A minibinder against a Micrococcaceae metal-dependent phosphohydrolase

The site on this metal-dependent phosphohydrolase poses a problem of fit. A binder has to cover a helical surface where branched nonpolar side chains alternate with glycine and alanine, while accommodating charged groups at either end.

Target sequence: MTKLQPETNFYGHNVSAFLGPSPATLFEQHPLLASLWEDAKGYLLVRSNDAHTLYAVSLAKTLLSHHRHADPDIVLPAILLHDIGWSSVVPDLVLSAIAPGGGNKELVLQHEKEGARLAGELLAKHGVGPDVLERISFIIDGHDSRKESTSLEDSLVKDADKLWRLTPHGIDTVMDWFGLTRLQAVDLCESRVINHLFTDTARIIATGLLAVERANLFEQRLALDSPS

Starting minibinder, 80 residues: SEEDDEKYKNMVKLMKFLADIIGAQIRRRKNPKVMRLLVKYLRELFDFPASYLVPEHAKKLNKLADKIIKKFTKYVKAKE

A model of the two together, with the target as the first chain:
Amino acid sequence: MTKLQPETNFYGHNVSAFLGPSPATLFEQHPLLASLWEDAKGYLLVRSNDAHTLYAVSLAKTLLSHHRHADPDIVLPAILLHDIGWSSVVPDLVLSAIAPGGGNKELVLQHEKEGARLAGELLAKHGVGPDVLERISFIIDGHDSRKESTSLEDSLVKDADKLWRLTPHGIDTVMDWFGLTRLQAVDLCESRVINHLFTDTARIIATGLLAVERANLFEQRLALDSPS
Amino acid sequence: SEEDDEKYKNMVKLMKFLADIIGAQIRRRKNPKVMRLLVKYLRELFDFPASYLVPEHAKKLNKLADKIIKKFTKYVKAKE
């Protein structure tokens, strides 16, 4: 059965349930990001993309705090807008496009190209200069499919996007998307993240996140094996 | 070098950040077996970034790691 409307707008319900900071807190002192979020959130209604995006922005802020040479005015708008292009894909096909064992590379490319086009429109609307706009759009166009990184900012966007999968929220989301056990979801997310990161900062964070998830699985096993 | 010093400072900041997160996870648990596993993982986390540093800084990071791990090991023993 398909649930509509409350599930199509996850911003108030899903975000507040799974995130520490609200959008107001997350975008504190960032008027441009707050404005971009208001425009972008309508494009992020599919498969918890809104919650994913807020987590990914939070991870990008953490990564930026360890890379003072990276330009936050590139990284933060890019990660905020990176998935808006999924709005151009028929909702029933979005999960299948990224599914294990199958996927659809053409739809992944479509969301990247449309995302870059839409991001360019939103950035221009808010007065972002052409050089900054072009750099952001380039990062979005290829954020999943282009395996090489082209700049420190590109690396941090790719890393933030991938790291989300290893958070408790990311694991829960992947379980729900594909009907997986938690062990299956942790294994899948590890395989998609661990050897695909670009910065030492992200690799170390990913190892810590995975350690917590492995401890959670061990705890569950101990609970099942306990005499009662 | 100045680049090496900056890399070391960033690594210490990152390791303290993760130690706080893992430490909170240790304190949340009720089963000492799970706590011990997390302490083991935290120790392994310190070994991983030391490989990215020049030997002098890796030695300093390992001293910090020993202090932190000793603290959590003592905490877990008190809960057993």

All structures here, and all gains, losses and neutral effects, are computed estimates rather than measurements. The binder meets the site mainly through its first two helices and the loop between them. Each step makes substitutions in the parent sequence, meaning the best binder so far. Residues belong to the binder unless identified as the target's.

Per the model, L18Y+L37F+L38F+L45Y probably impairs recognition of the target. The new rings at 18, 37 and 38 reach further than the leucines, with F38 spreading from target A215 to A211 and V212. However, Y45 only grazes the surface where L45 rested on target T207 and G208, and K13 and L14 lose target H66. The added bulk may keep the helices from seating together.

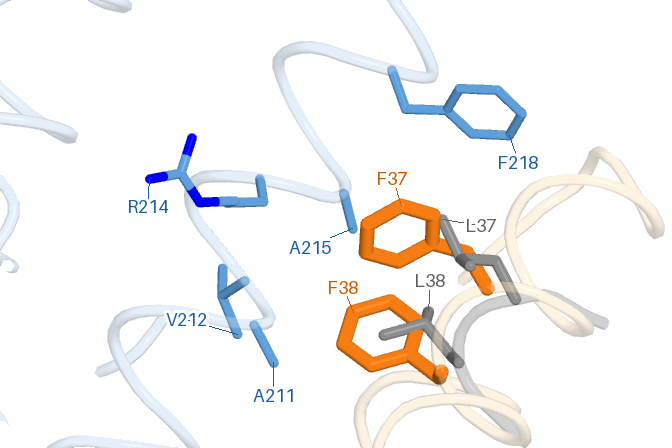
L37F and L38F near target A211, V212, R214, A215 and F218, with old side chains gray, new ones orange and target residues blue. Throughout, dashed lines are the polar contacts of just the one model drawn; the text counts only contacts that most of the models share.

With L14R+K33R+L37A+F48I, the binder is predicted to bind much less strongly. In helix 1, L14 lay against target H66, T201 and I204, whereas R14 keeps only the last. In helix 2, A37 loses target A215 and I48 finds no lasting partner, and the whole binder shifts. Placing a charge in a largely nonpolar spot is one plausible cause.

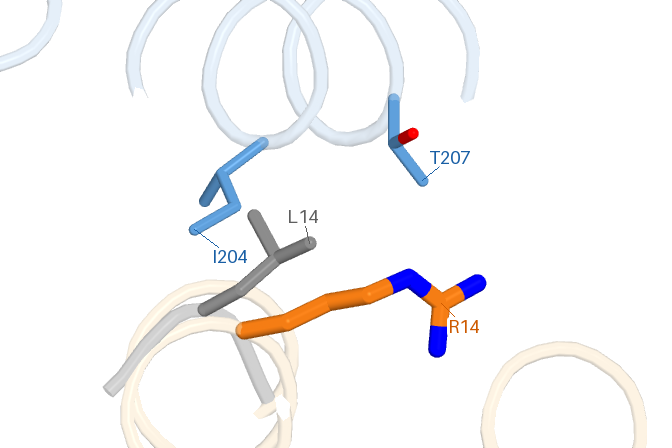
L14R near target I204 and T207, with the old binder overlaid on the new pose.

Following L14I+Q25N+V34D+Y52F, the modelled complex is far less stable. The variant has no reliable placement, so new contacts cannot explain the result. In the parent sequence V34 sits against target F218 and E219, where aspartate could lose nonpolar contact and repel the glutamate.

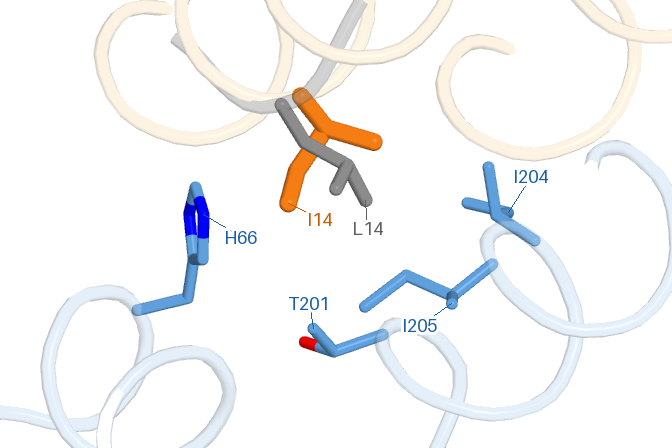
L14I overlaid on the earlier pose, near target H66, T201, I204 and I205.

The model suggests that E6D+K13Y+R29I+P49R greatly impairs recognition, and it leaves the binder's position uncertain. Originally E6 pairs with target R68, while loop residue R29 bonds to target N216 and E219. Shortening the acid and removing that arginine could loosen both ends of the interface.

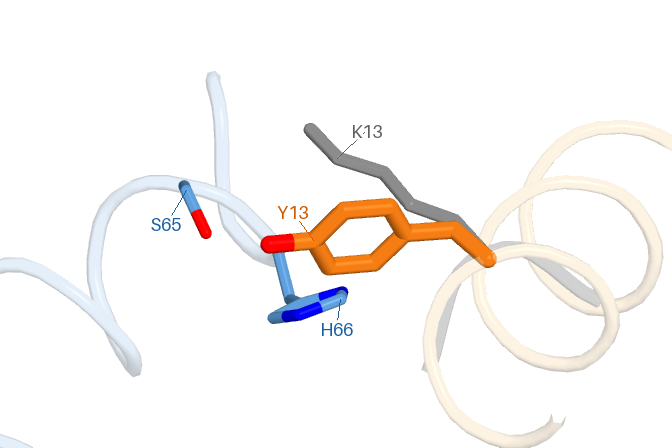
K13Y overlaid on the earlier pose, near target S65 and H66.

Given F48L alone, the binder is expected to bind much more strongly, and this variant becomes the parent sequence. Leucine in helix 2 touches target R203 and I204 just as phenylalanine did, but Y41 now also reaches target A215, and Y52 reaches target I204. The smaller, still nonpolar side chain may let the helix settle closer.

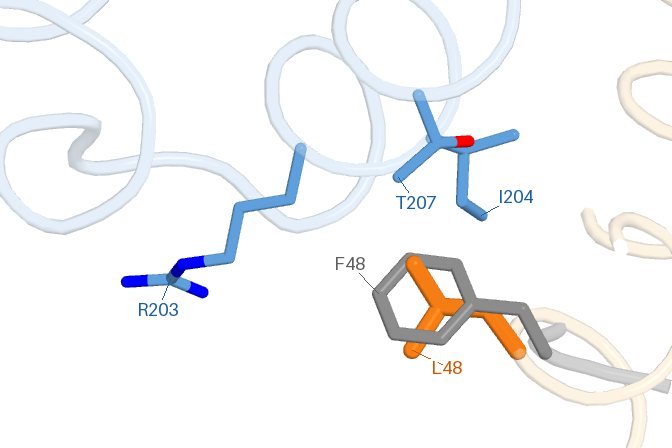
F48L near target R203, I204 and T207.

After L18M+N31M+V34Y+L37W, the computed complex is much less stable. W37 lacks the hold that leucine had on target A215 and F218, and position 34 moves from target F218 and E219 to A215 and N216. The binder shifts, and R29 loses its salt bridge to target E219. Large rings at the start of helix 2 may be hard to accommodate.

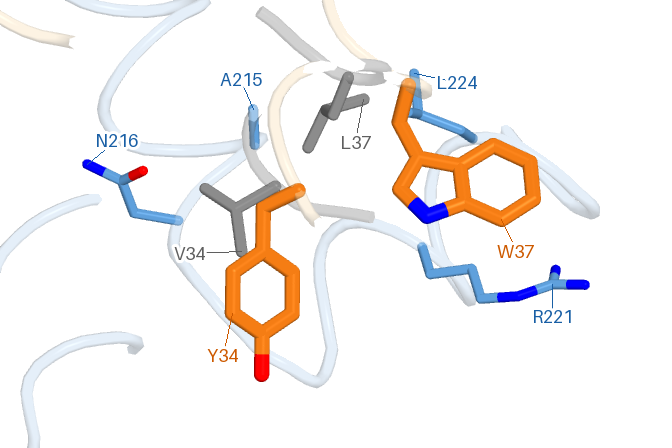
V34Y and L37W near target A215, N216, R221 and L224, with the old binder overlaid on the new pose.

Per the model, R29F+L37Y+Y41R+P49L probably weakens recognition. F29 still lies against target N216 and E219 but cannot supply arginine's hydrogen bond or salt bridge. R41 keeps target A211 while losing R214 and A215, and binder residues M11, L14 and L48 all leave target I204. Both polar and nonpolar losses may contribute.

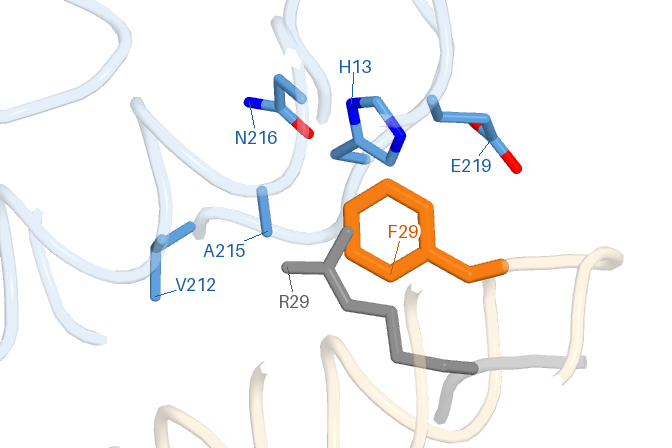
R29F near target H13, V212, A215, N216 and E219.

If the binder carries M11L+L14T+Y41W+Y52K, its predicted binding is far weaker. W41 keeps tyrosine's partners, but L11 only brushes target I204 and the shorter T14 loses target H66. K52 gains a salt bridge to target D200 while giving up target I204 and approaching the positive target R203, which may offset the new pairing.

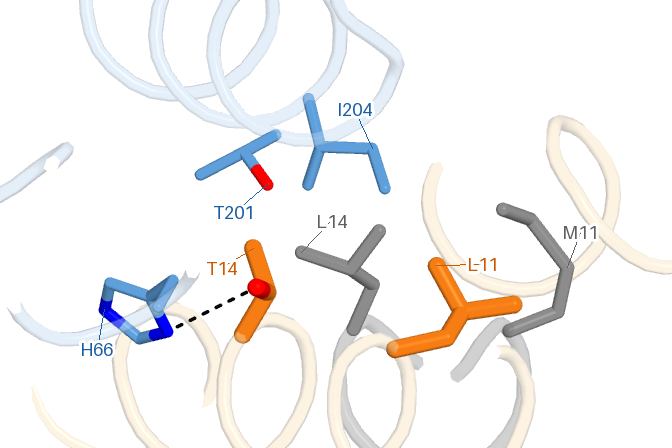
L14T and M11L near target H66, T201 and I204.

Following K13Y, the modelled complex is about equally stable, so the parent sequence stays. Tyrosine in helix 1 remains against target H66 but drops lysine's hydrogen bond to the backbone of target S65. That bond appears dispensable, and the earlier loss involving K13Y probably owed more to the accompanying substitutions.

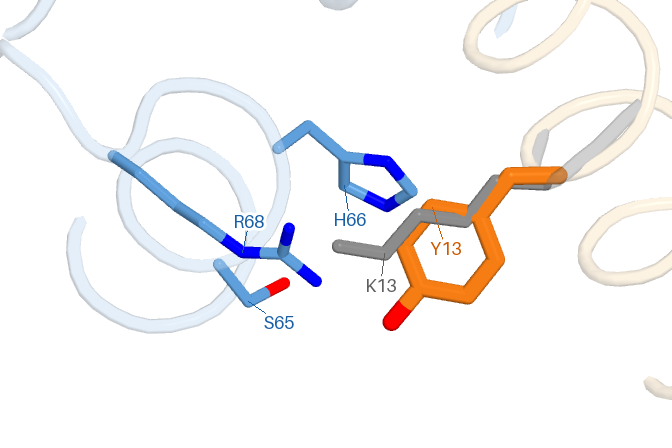
K13Y near target S65, H66 and R68.

According to the model, L14F+L38Q+L45Y+P49L probably impairs recognition severely. No dependable arrangement emerges, leaving only the old contacts as a guide. L14 and L45 lie against target I204 and T207 respectively, where rings might crowd, and Q38 would bring a polar amide to the methyl group of target A215.

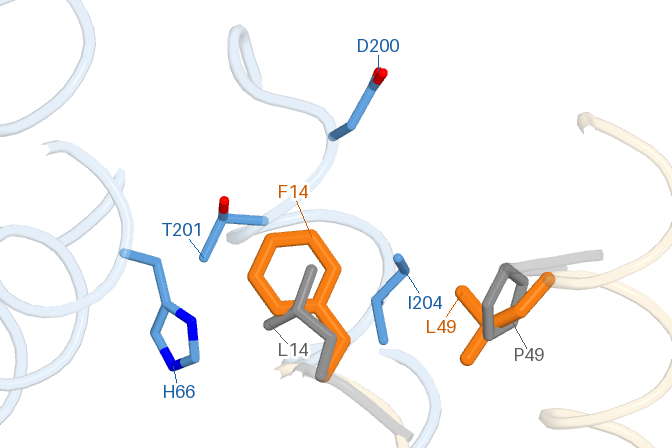
L14F and P49L overlaid on the earlier pose, near target H66, D200, T201 and I204.

With L18M+Q25E+Y41K+K74E, the binder is predicted to bind more strongly, and all four substitutions enter the parent sequence. M18 exchanges target I204 for I205 and G208, while L14 gains target I205 and I22 gains target G208. Flexible methionine may help helix 1 fit over the space that glycine leaves open. E25 stays on target V212, K41 retains only target A211, and E74 in helix 3 has no steady partner. This step does not separate their contributions.

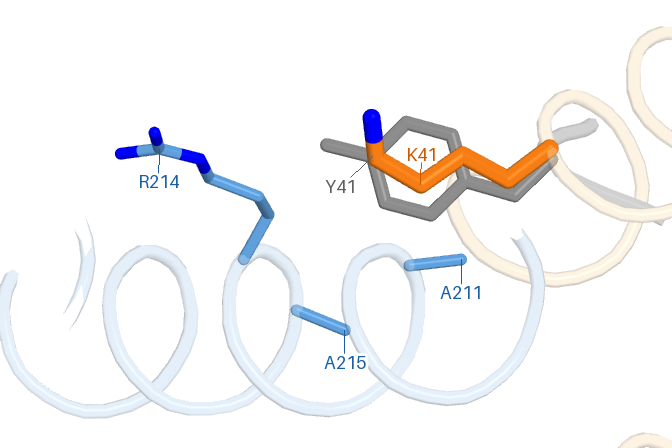
Y41K near target A211, R214 and A215.

After K13Q, the computed complex is about as stable as before, and lysine is retained. Glutamine loses the backbone bond to target S65 and only skims target H66, again suggesting that position 13 contributes little.

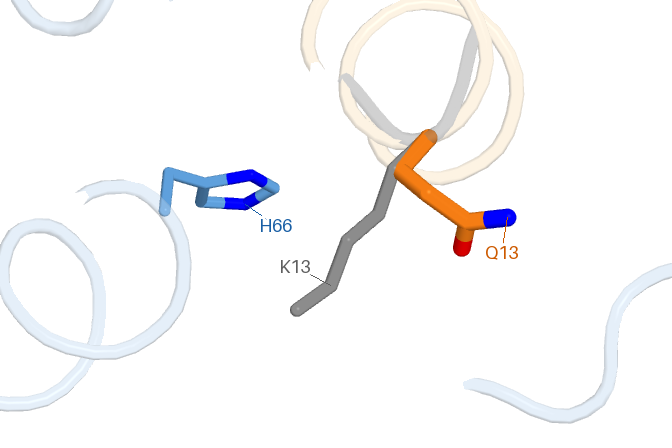
K13Q near target H66, with the old binder overlaid on the new pose.

Per the model, K41E probably leaves recognition intact, and it is not carried forward. Either side chain touches target A211, so the contact probably depends on the carbon stem more than the charge. New bonds from D20 and R27 to the backbone of target F10 and T8 bring no clear benefit.

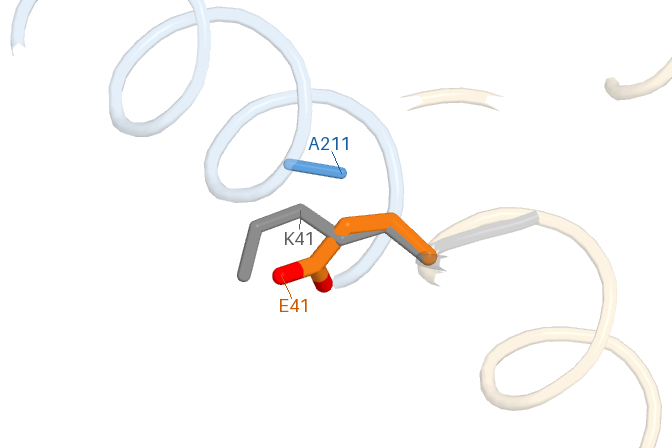
K41E near target A211, with the old binder overlaid on the new pose.

Given L37R, the binder is expected to bind about as strongly, and the parent sequence keeps leucine. Arginine loses target A215 but stays against target F218, a ring that its long side chain can plausibly cover. Contacts from D20 and K71 to target F10 may compensate as well.

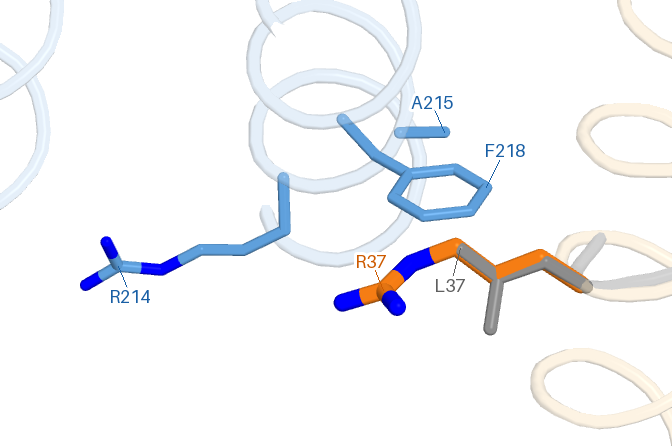
L37R near target R214, A215 and F218, with the old binder overlaid on the new pose.

Following E6K+N31D+V34Y+K41M, the modelled complex is far less stable, and its geometry is unresolved. K6 would turn the salt bridge with target R68 into a repulsion, and Y34 might crowd target F218 and E219, though neither effect is isolated.

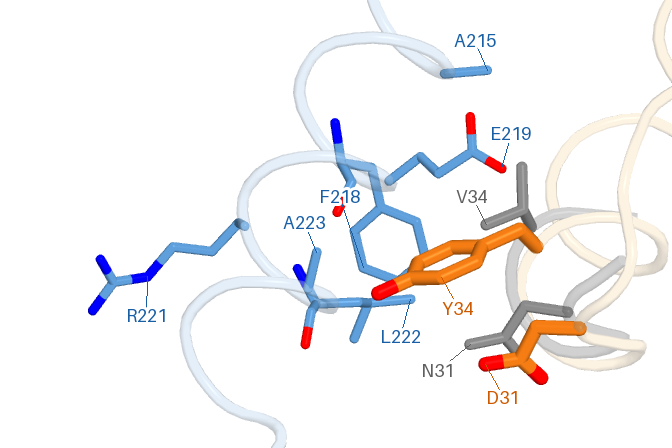
V34Y and N31D overlaid on the earlier pose, near target A215, F218, E219 and L222.

The model indicates that E6L+K13Y+L38I+L48R sharply impairs recognition, with no trustworthy placement to inspect. L6 cannot form a salt bridge with target R68, and R48 would put a positive charge beside target R203 and the nonpolar I204. Either could account for part of the loss.

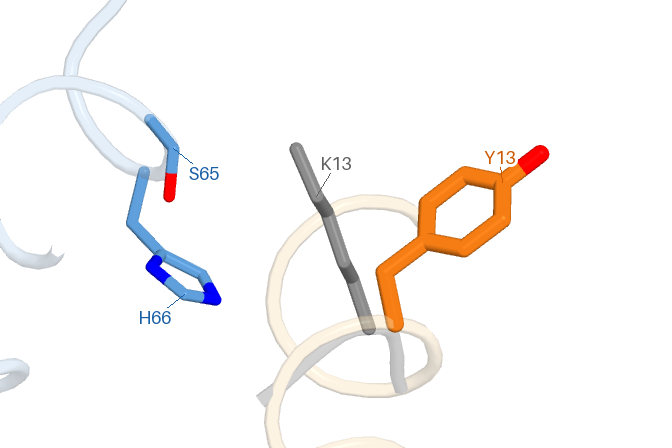
K13Y superimposed on the earlier pose, beside target S65 and H66.

With E25Q, predicted binding is about as strong, and glutamate stays. The restored glutamine touches target V212 just as the acid does, although L14 loses target I205. The charge at 25 therefore seems unlikely to explain the gain in the step that introduced it.

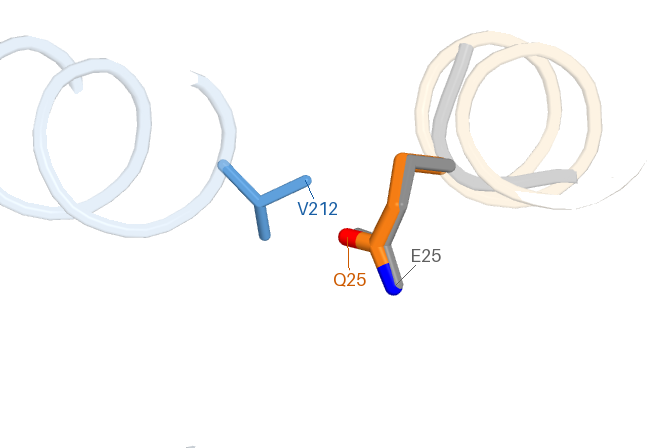
E25Q near target V212.

The best design overall carries L18M+Q25E+Y41K+F48L+K74E. Its interface is modelled with confidence, and it is predicted to bind far better than the starting minibinder.

Final sequence: SEEDDEKYKNMVKLMKFMADIIGAEIRRRKNPKVMRLLVKKLRELFDLPASYLVPEHAKKLNKLADKIIKKFTEYVKAKE

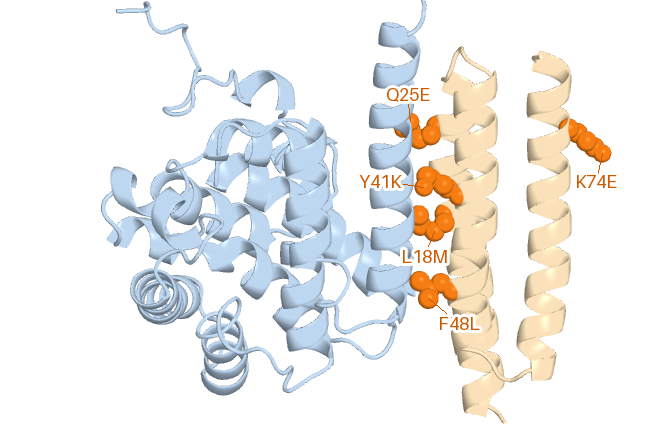
The final complex, with the target pale blue, the binder pale orange and side chains that differ from the start as orange spheres.

The predictions favor a binder that covers the target helix from I204 to F218 with mostly medium-sized nonpolar side chains. M11, L14, F17, M18 and I22 cover target I204, I205 and G208 from helix 1, while V34, L38, L45, L48, P49 and Y52 line the site from helix 2. Leucine in place of phenylalanine at 48 has the clearest support, and methionine at 18 is favored only as part of a group. At the edges, the preferred design pairs E6 with target R68, K7 with target D200, and R29 with target N216 and E219.

There is more freedom at 13 (lysine, tyrosine or glutamine), 25 (glutamate or glutamine), 37 (leucine or arginine) and 41 (lysine or glutamate). The predictions disfavor replacing L14 or V34, adding several large rings to the contact face, putting charge beside target I204, and breaking the salt bridges of E6 or R29. Each of these cautions rests on substitutions made in combination.